Engineer: The target is Actinodefensin-associated protein B: MTAPARNPSGRFVLGPRVRLTWLPFGGAVLLNEKTLALAECVEEDAAVMGRLLAGERPDPGDPDVRRVVRDLLTSQWLVVTDEAK

The starting binder is a nanobody: EVQLLESGGGEVQPGGSLRLSCAASGFTISRAIMSWYRQAPGKQREWVSIILPDGTTIYAESVKGRFTISRDNAKNTLYLQMSSLRAEDTAVYYCARVTARSLRDPNGDTQYYWGQGTLVTVKP

Where do the two meet?

Analyst: Mainly along the target strand from L36 to C41. The binder's CDR3 lies against it, with V98 and A100 on target L38 and the backbones of R101 and L103 hydrogen-bonded to that of target E40. Binder L103 and R104 also reach nearby helical residues, while CDR2 rests on target R19, T21 and L31. Numbering is sequential along each chain, without an antibody scheme. Every structure and outcome here reflects a computed prediction, not a laboratory measurement.

Engineer: What does Y112F, in CDR3, do to the starting design?

Analyst: It is expected to enhance affinity, and it becomes the baseline. Tyrosine has no steady partner, whereas phenylalanine rests against target L36. Removing the hydroxyl probably suits that nonpolar neighbour. The interface also shifts: binder Y59 gains a backbone hydrogen bond to target R19, binder I58 trades R19 for T21, and binder W47 and L52 lose target L36 and T21, respectively.

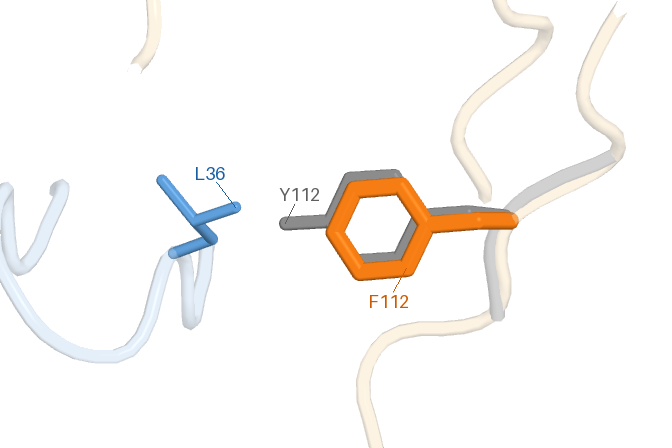
Y112F beside target L36, with the old binder laid onto the new pose, the old side chain gray, the new one orange and the target blue. The close-ups each come from a single predicted structure, whose polar contacts are dashed; some don't hold up in repeat predictions, and the text doesn't count them.

Engineer: With F112 in place, what about I58L in CDR2 and Q111E in CDR3?

Analyst: That variant is predicted to bind more weakly. Leucine touches target T21 just as isoleucine does, and position 111 has no steady contact before or after. The contacts don't explain the loss, and neither edit is kept.

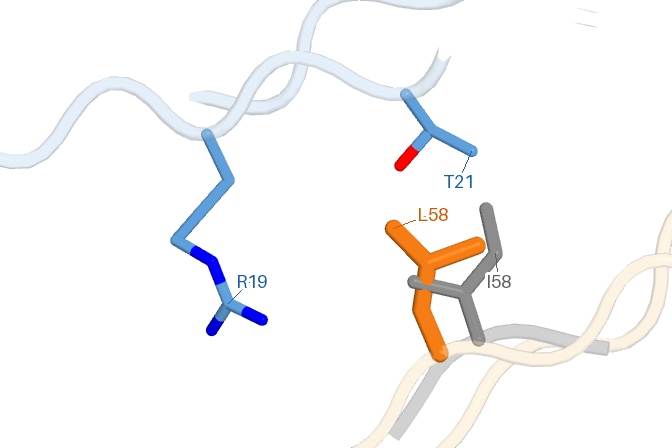
I58L with target R19 and T21.

Engineer: How do A100V and F112Y, both in CDR3, fare?

Analyst: They are predicted to be strongly deleterious. In the baseline, A100 sits against target L38 and E40, and F112 against L36, but the variant has no reliable placement. Since it differs from the starting design only by A100V, a reasonable inference is that branched valine is too bulky so close to the strand.

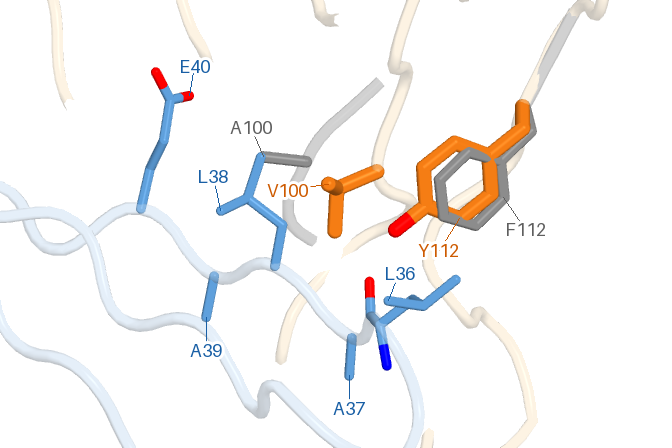
A100V and F112Y laid onto the earlier design's pose, along target L36 to E40.

Engineer: And Y59D in CDR2, with S102Y and L103K in CDR3?

Analyst: These are expected to reduce affinity sharply, and the binder's position becomes uncertain. Beforehand, Y59 bonds through its backbone to target R19, S102 grazes target E40, and L103 nestles against target C41 and L72. Putting charged lysine in that nonpolar spot could be costly, though the other edits may contribute.

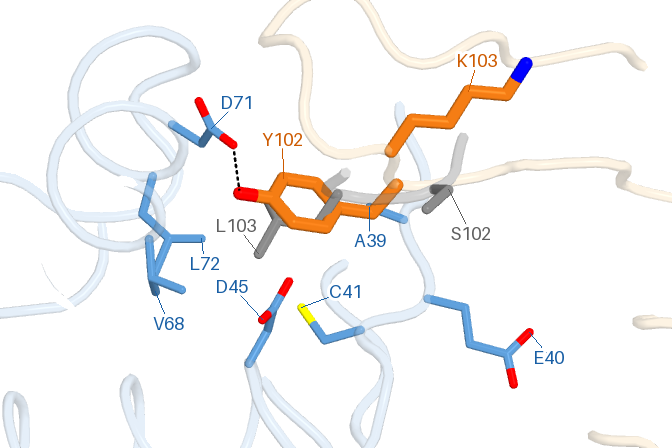
S102Y and L103K near target E40, C41, D71 and L72.

Engineer: What happens with R104L alone, in CDR3?

Analyst: The variant is predicted to bind far more weakly. The baseline's R104 lies against target V42, D45 and R67 and forms salt bridges with E44 and D45. With leucine, no convincing complex emerges. Those acids apparently reward a long, positive side chain despite the like charge of target R67, and leucine has neither the reach nor the charge.

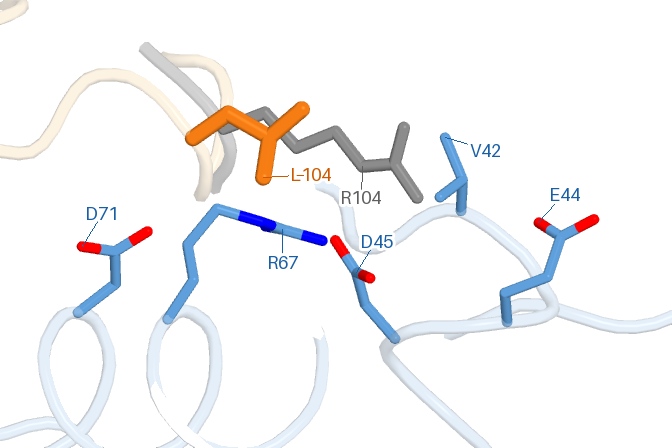
R104L among target V42, E44, D45, R67 and D71.

Engineer: Suppose T56W in CDR2 comes with R104W and F112N.

Analyst: The combination is predicted to be highly deleterious, leaving no dependable pose. T56 only brushes target T21, L23 and P24, and tryptophan would need much more room. The other edits remove the charge facing target E44 and D45 and the ring against L36. Any of these could matter.

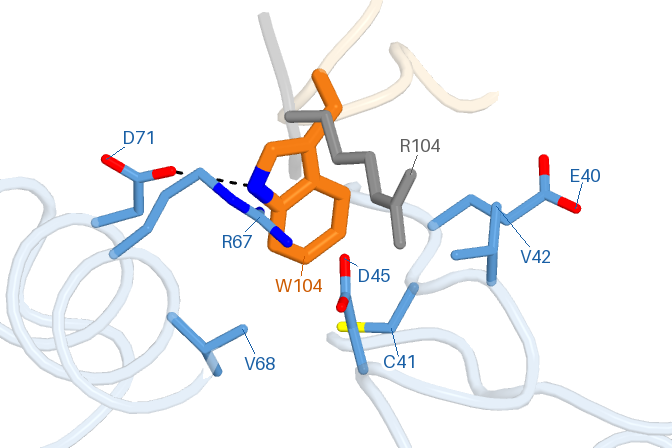
R104W near target V42, D45, R67 and D71.

Engineer: What about A100V, R101P and R104Y, all in CDR3?

Analyst: They are expected to reduce affinity greatly, and the new contacts are too uncertain to read. In the baseline, R101 pairs its backbone with target L38 and E40. Proline has no amide hydrogen and restricts the backbone, so it could disrupt that pairing. However, the variant also repeats the suspect valine and loses R104's salt bridges.

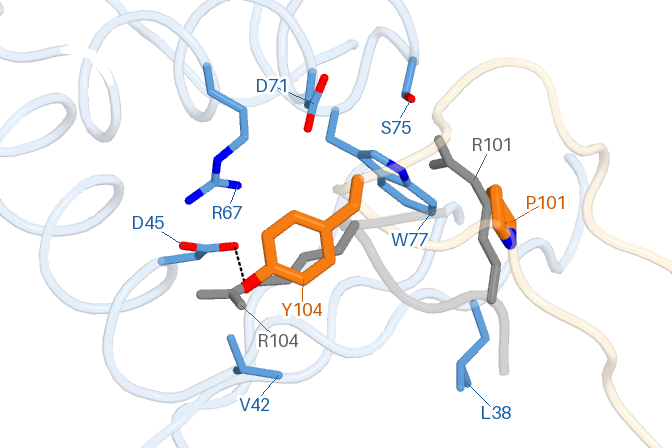
R104Y and R101P with target L38, V42, D45, R67 and W77.

Engineer: How does Y59N in CDR2 do with T110I in CDR3?

Analyst: This pair is predicted to bind much more weakly, with no trustworthy arrangement of the complex. Baseline T110 hydrogen-bonds to the backbone of target L38, and isoleucine has no hydroxyl to do so. Y59 bonds to target R19 through its backbone, which asparagine could in principle preserve, but the effects can't be separated.

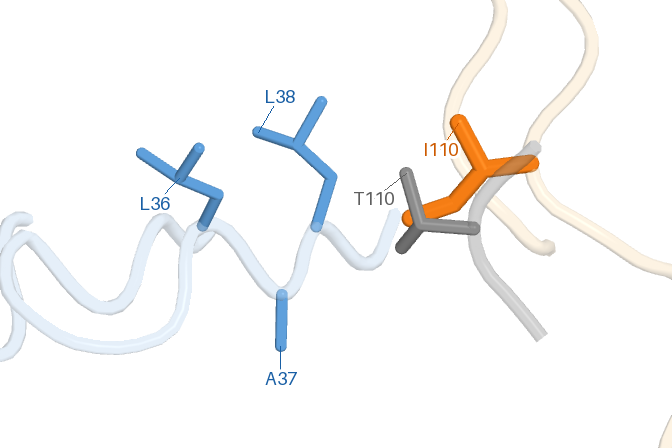
T110I beside target L36, A37 and L38.

Engineer: What comes of P53R in CDR2 with R101I in CDR3?

Analyst: The variant is predicted to bind more tightly, so both edits join F112 in the baseline. Where proline has no steady contact, R53 forms a salt bridge with target E40. I101 keeps the backbone bonds to target L38 and E40 and adds contact with A39, while binder L52 gains target V29. Isoleucine favors extended backbones, which may suit this pairing, but either edit could supply the gain.

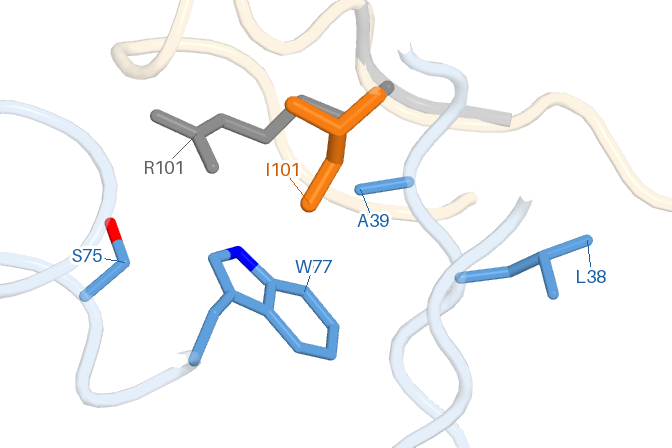
R101I with target L38, A39, S75 and W77.

Engineer: And P106T, further along CDR3?

Analyst: It is predicted to be neutral, so the baseline stays. Proline skims target D71 and S75. Threonine makes fuller contact with D71, and binder I50 picks up target L31, but the added contacts bring no evident benefit.

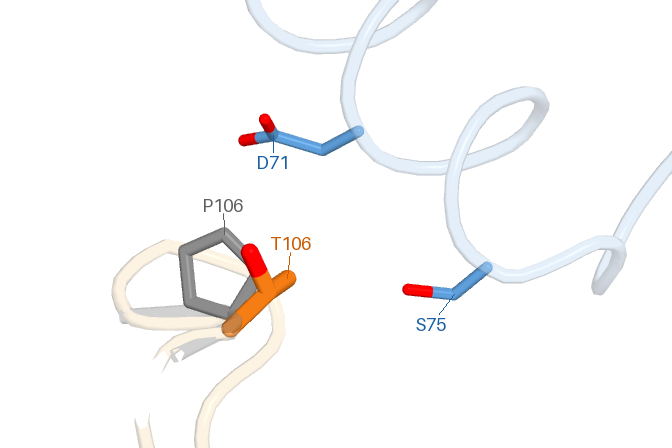
P106T beside target D71 and S75.

Engineer: What does L103R do by itself?

Analyst: It is expected to reduce affinity substantially. Leucine fits against target C41, D71 and L72 while its backbone bonds to E40. Arginine gives all that up, turning toward target V42 and the positive R67 and forming a salt bridge with D45. Meanwhile, binder R104 loses its own bridge to D45, and I101 loses target A39. The new charge seems to displace its neighbour while vacating a hydrophobic anchor point.

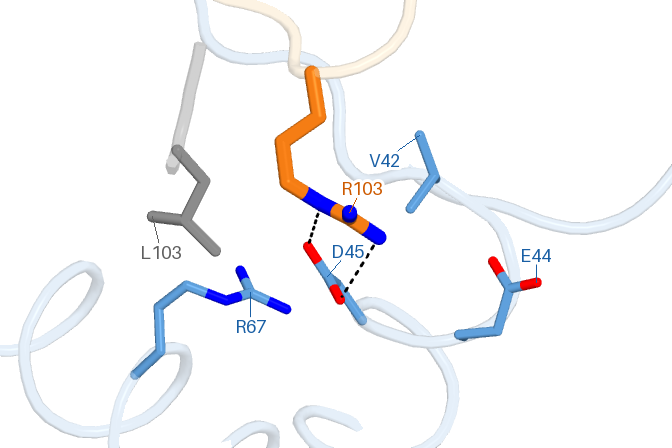
L103R with target V42, E44, D45 and R67, the old binder laid onto the new pose.

Engineer: How about R53V, I101Y and F112H together?

Analyst: They are predicted to be strongly deleterious. V53 loses the salt bridge to target E40, Y101 keeps isoleucine's contacts, and H112 exchanges nonpolar contact with target L36 for a hydrogen bond to its backbone. Elsewhere, binder L103 and T110 lose their bonds to the backbones of target E40 and L38. The loop may be loosening along the strand, though no single edit can be blamed.

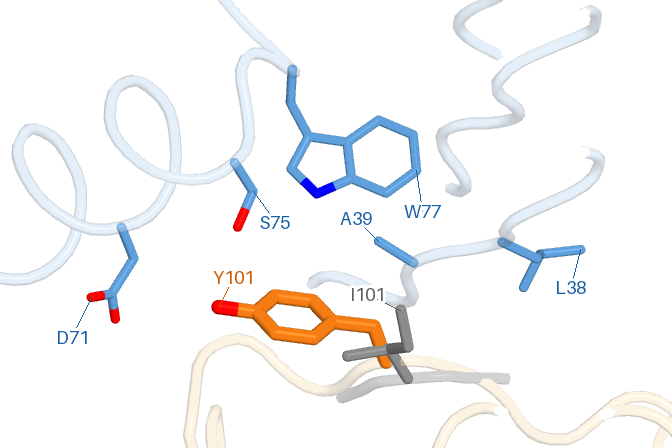
I101Y near target L38, A39, D71, S75 and W77.

Engineer: What about A32N in CDR1, I58M in CDR2 and P106T in CDR3?

Analyst: These are predicted to be beneficial, and all three enter the baseline. M58 keeps target T21 and also reaches R19, plausibly because methionine is longer and more flexible. Position 32 has no steady contact either way, and T106 only grazes target D71. Since P106T alone is predicted to be neutral, methionine is the most visible explanation, but an indirect effect of N32 remains possible.

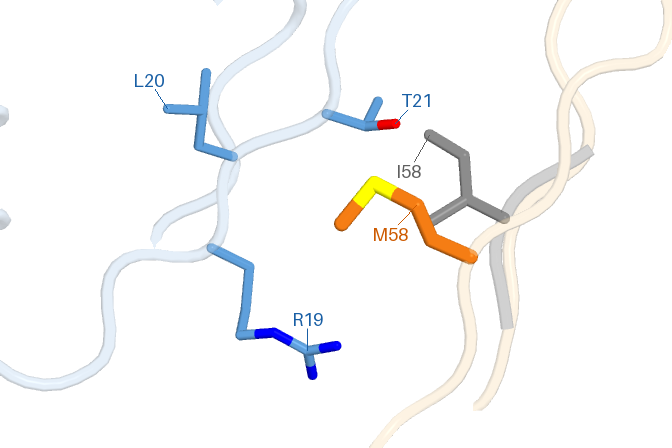
I58M beside target R19, L20 and T21.

Engineer: From there, what do R53V and T106P do?

Analyst: They are expected to leave affinity about unchanged, and are not carried forward. The salt bridge to target E40 disappears, as do the light touch on D71 and binder M58's contact with target R19. So neither the bridge nor that methionine contact looks essential. This also hints that I101 matters more than R53 in their joint gain.

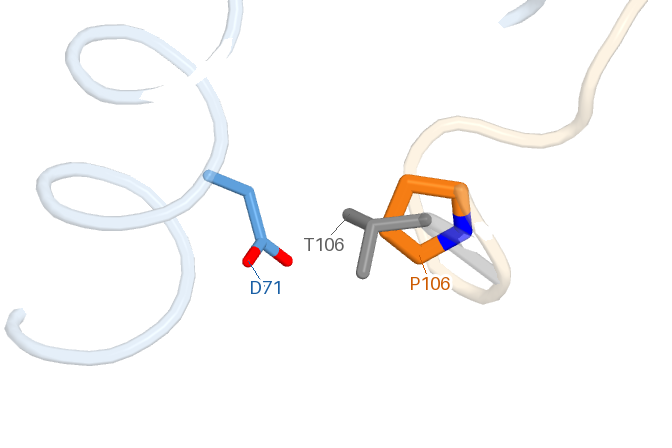
T106P beside target D71.

Engineer: How do I101Q, L103R and F112I fare in CDR3?

Analyst: The variant is predicted to bind more weakly. Q101 retains the backbone pairing and lies against target L38 and A39, I112 still meets L36, and binder T110 gains target A37. But R103 loses leucine's contacts and sits near the positive target R67, while binder R104 again loses its bridge to D45. The resemblance to L103R alone makes that edit the likely cause.

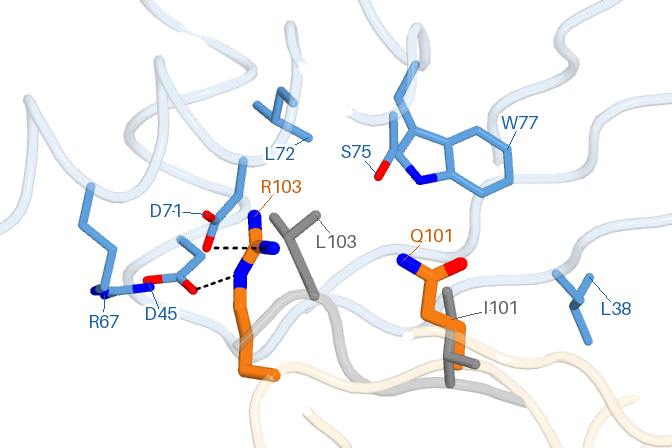
L103R and I101Q with target L38, D45, R67, D71 and L72.

Engineer: And I29V, in CDR1?

Analyst: It is predicted to be neutral, and the baseline keeps isoleucine. Neither side chain makes steady contact with the target, so trimming a methyl group there probably changes little.

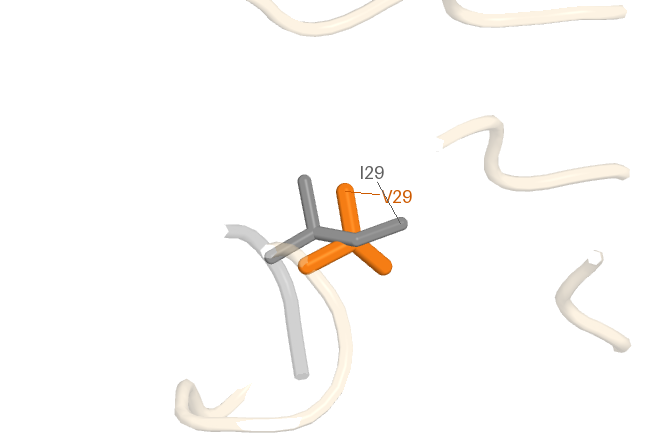
I29V, with no target residue close enough to draw.

Engineer: Which design comes out best overall?

Analyst: The one carrying A32N, P53R, I58M, R101I, P106T and Y112F. It is predicted to bind far more tightly than the start, with a confidently modelled interface. Its sequence is: EVQLLESGGGEVQPGGSLRLSCAASGFTISRNIMSWYRQAPGKQREWVSIILRDGTTMYAESVKGRFTISRDNAKNTLYLQMSSLRAEDTAVYYCARVTAISLRDTNGDTQFYWGQGTLVTVKP

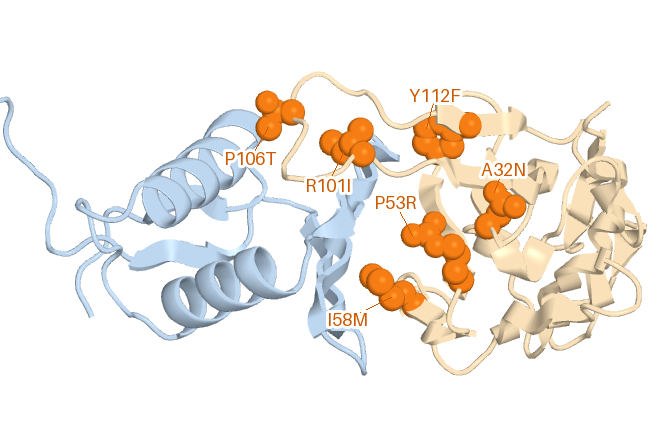
The whole final complex, with the target pale blue, the binder pale orange and side chains that differ from the start as orange spheres.

Engineer: So what does this target want from a binder?

Analyst: The predictions favor a CDR3 that follows the target's L36 to C41 strand, bonding to its backbone through binder positions 101, 103 and T110. Around those bonds they favor nonpolar side chains: small alanine at 100, isoleucine at 101 beside target A39, leucine at 103 against C41 and L72, and phenylalanine at 112 against L36. Binder I33, I50 and V98 also cover target L38. Arginine at 104 supplies a positive charge for target D45, and binder W47, M58 and Y59 hold the patch around target R19. Positions 29, 53 and 106 appear more tolerant.

The clearest things to avoid are arginine at 103 and loss of arginine at 104, followed by extra bulk at 100. Proline at 101, polar replacements at 112 and edits to Y59 or T110 are also suspect, though that evidence comes from combined edits.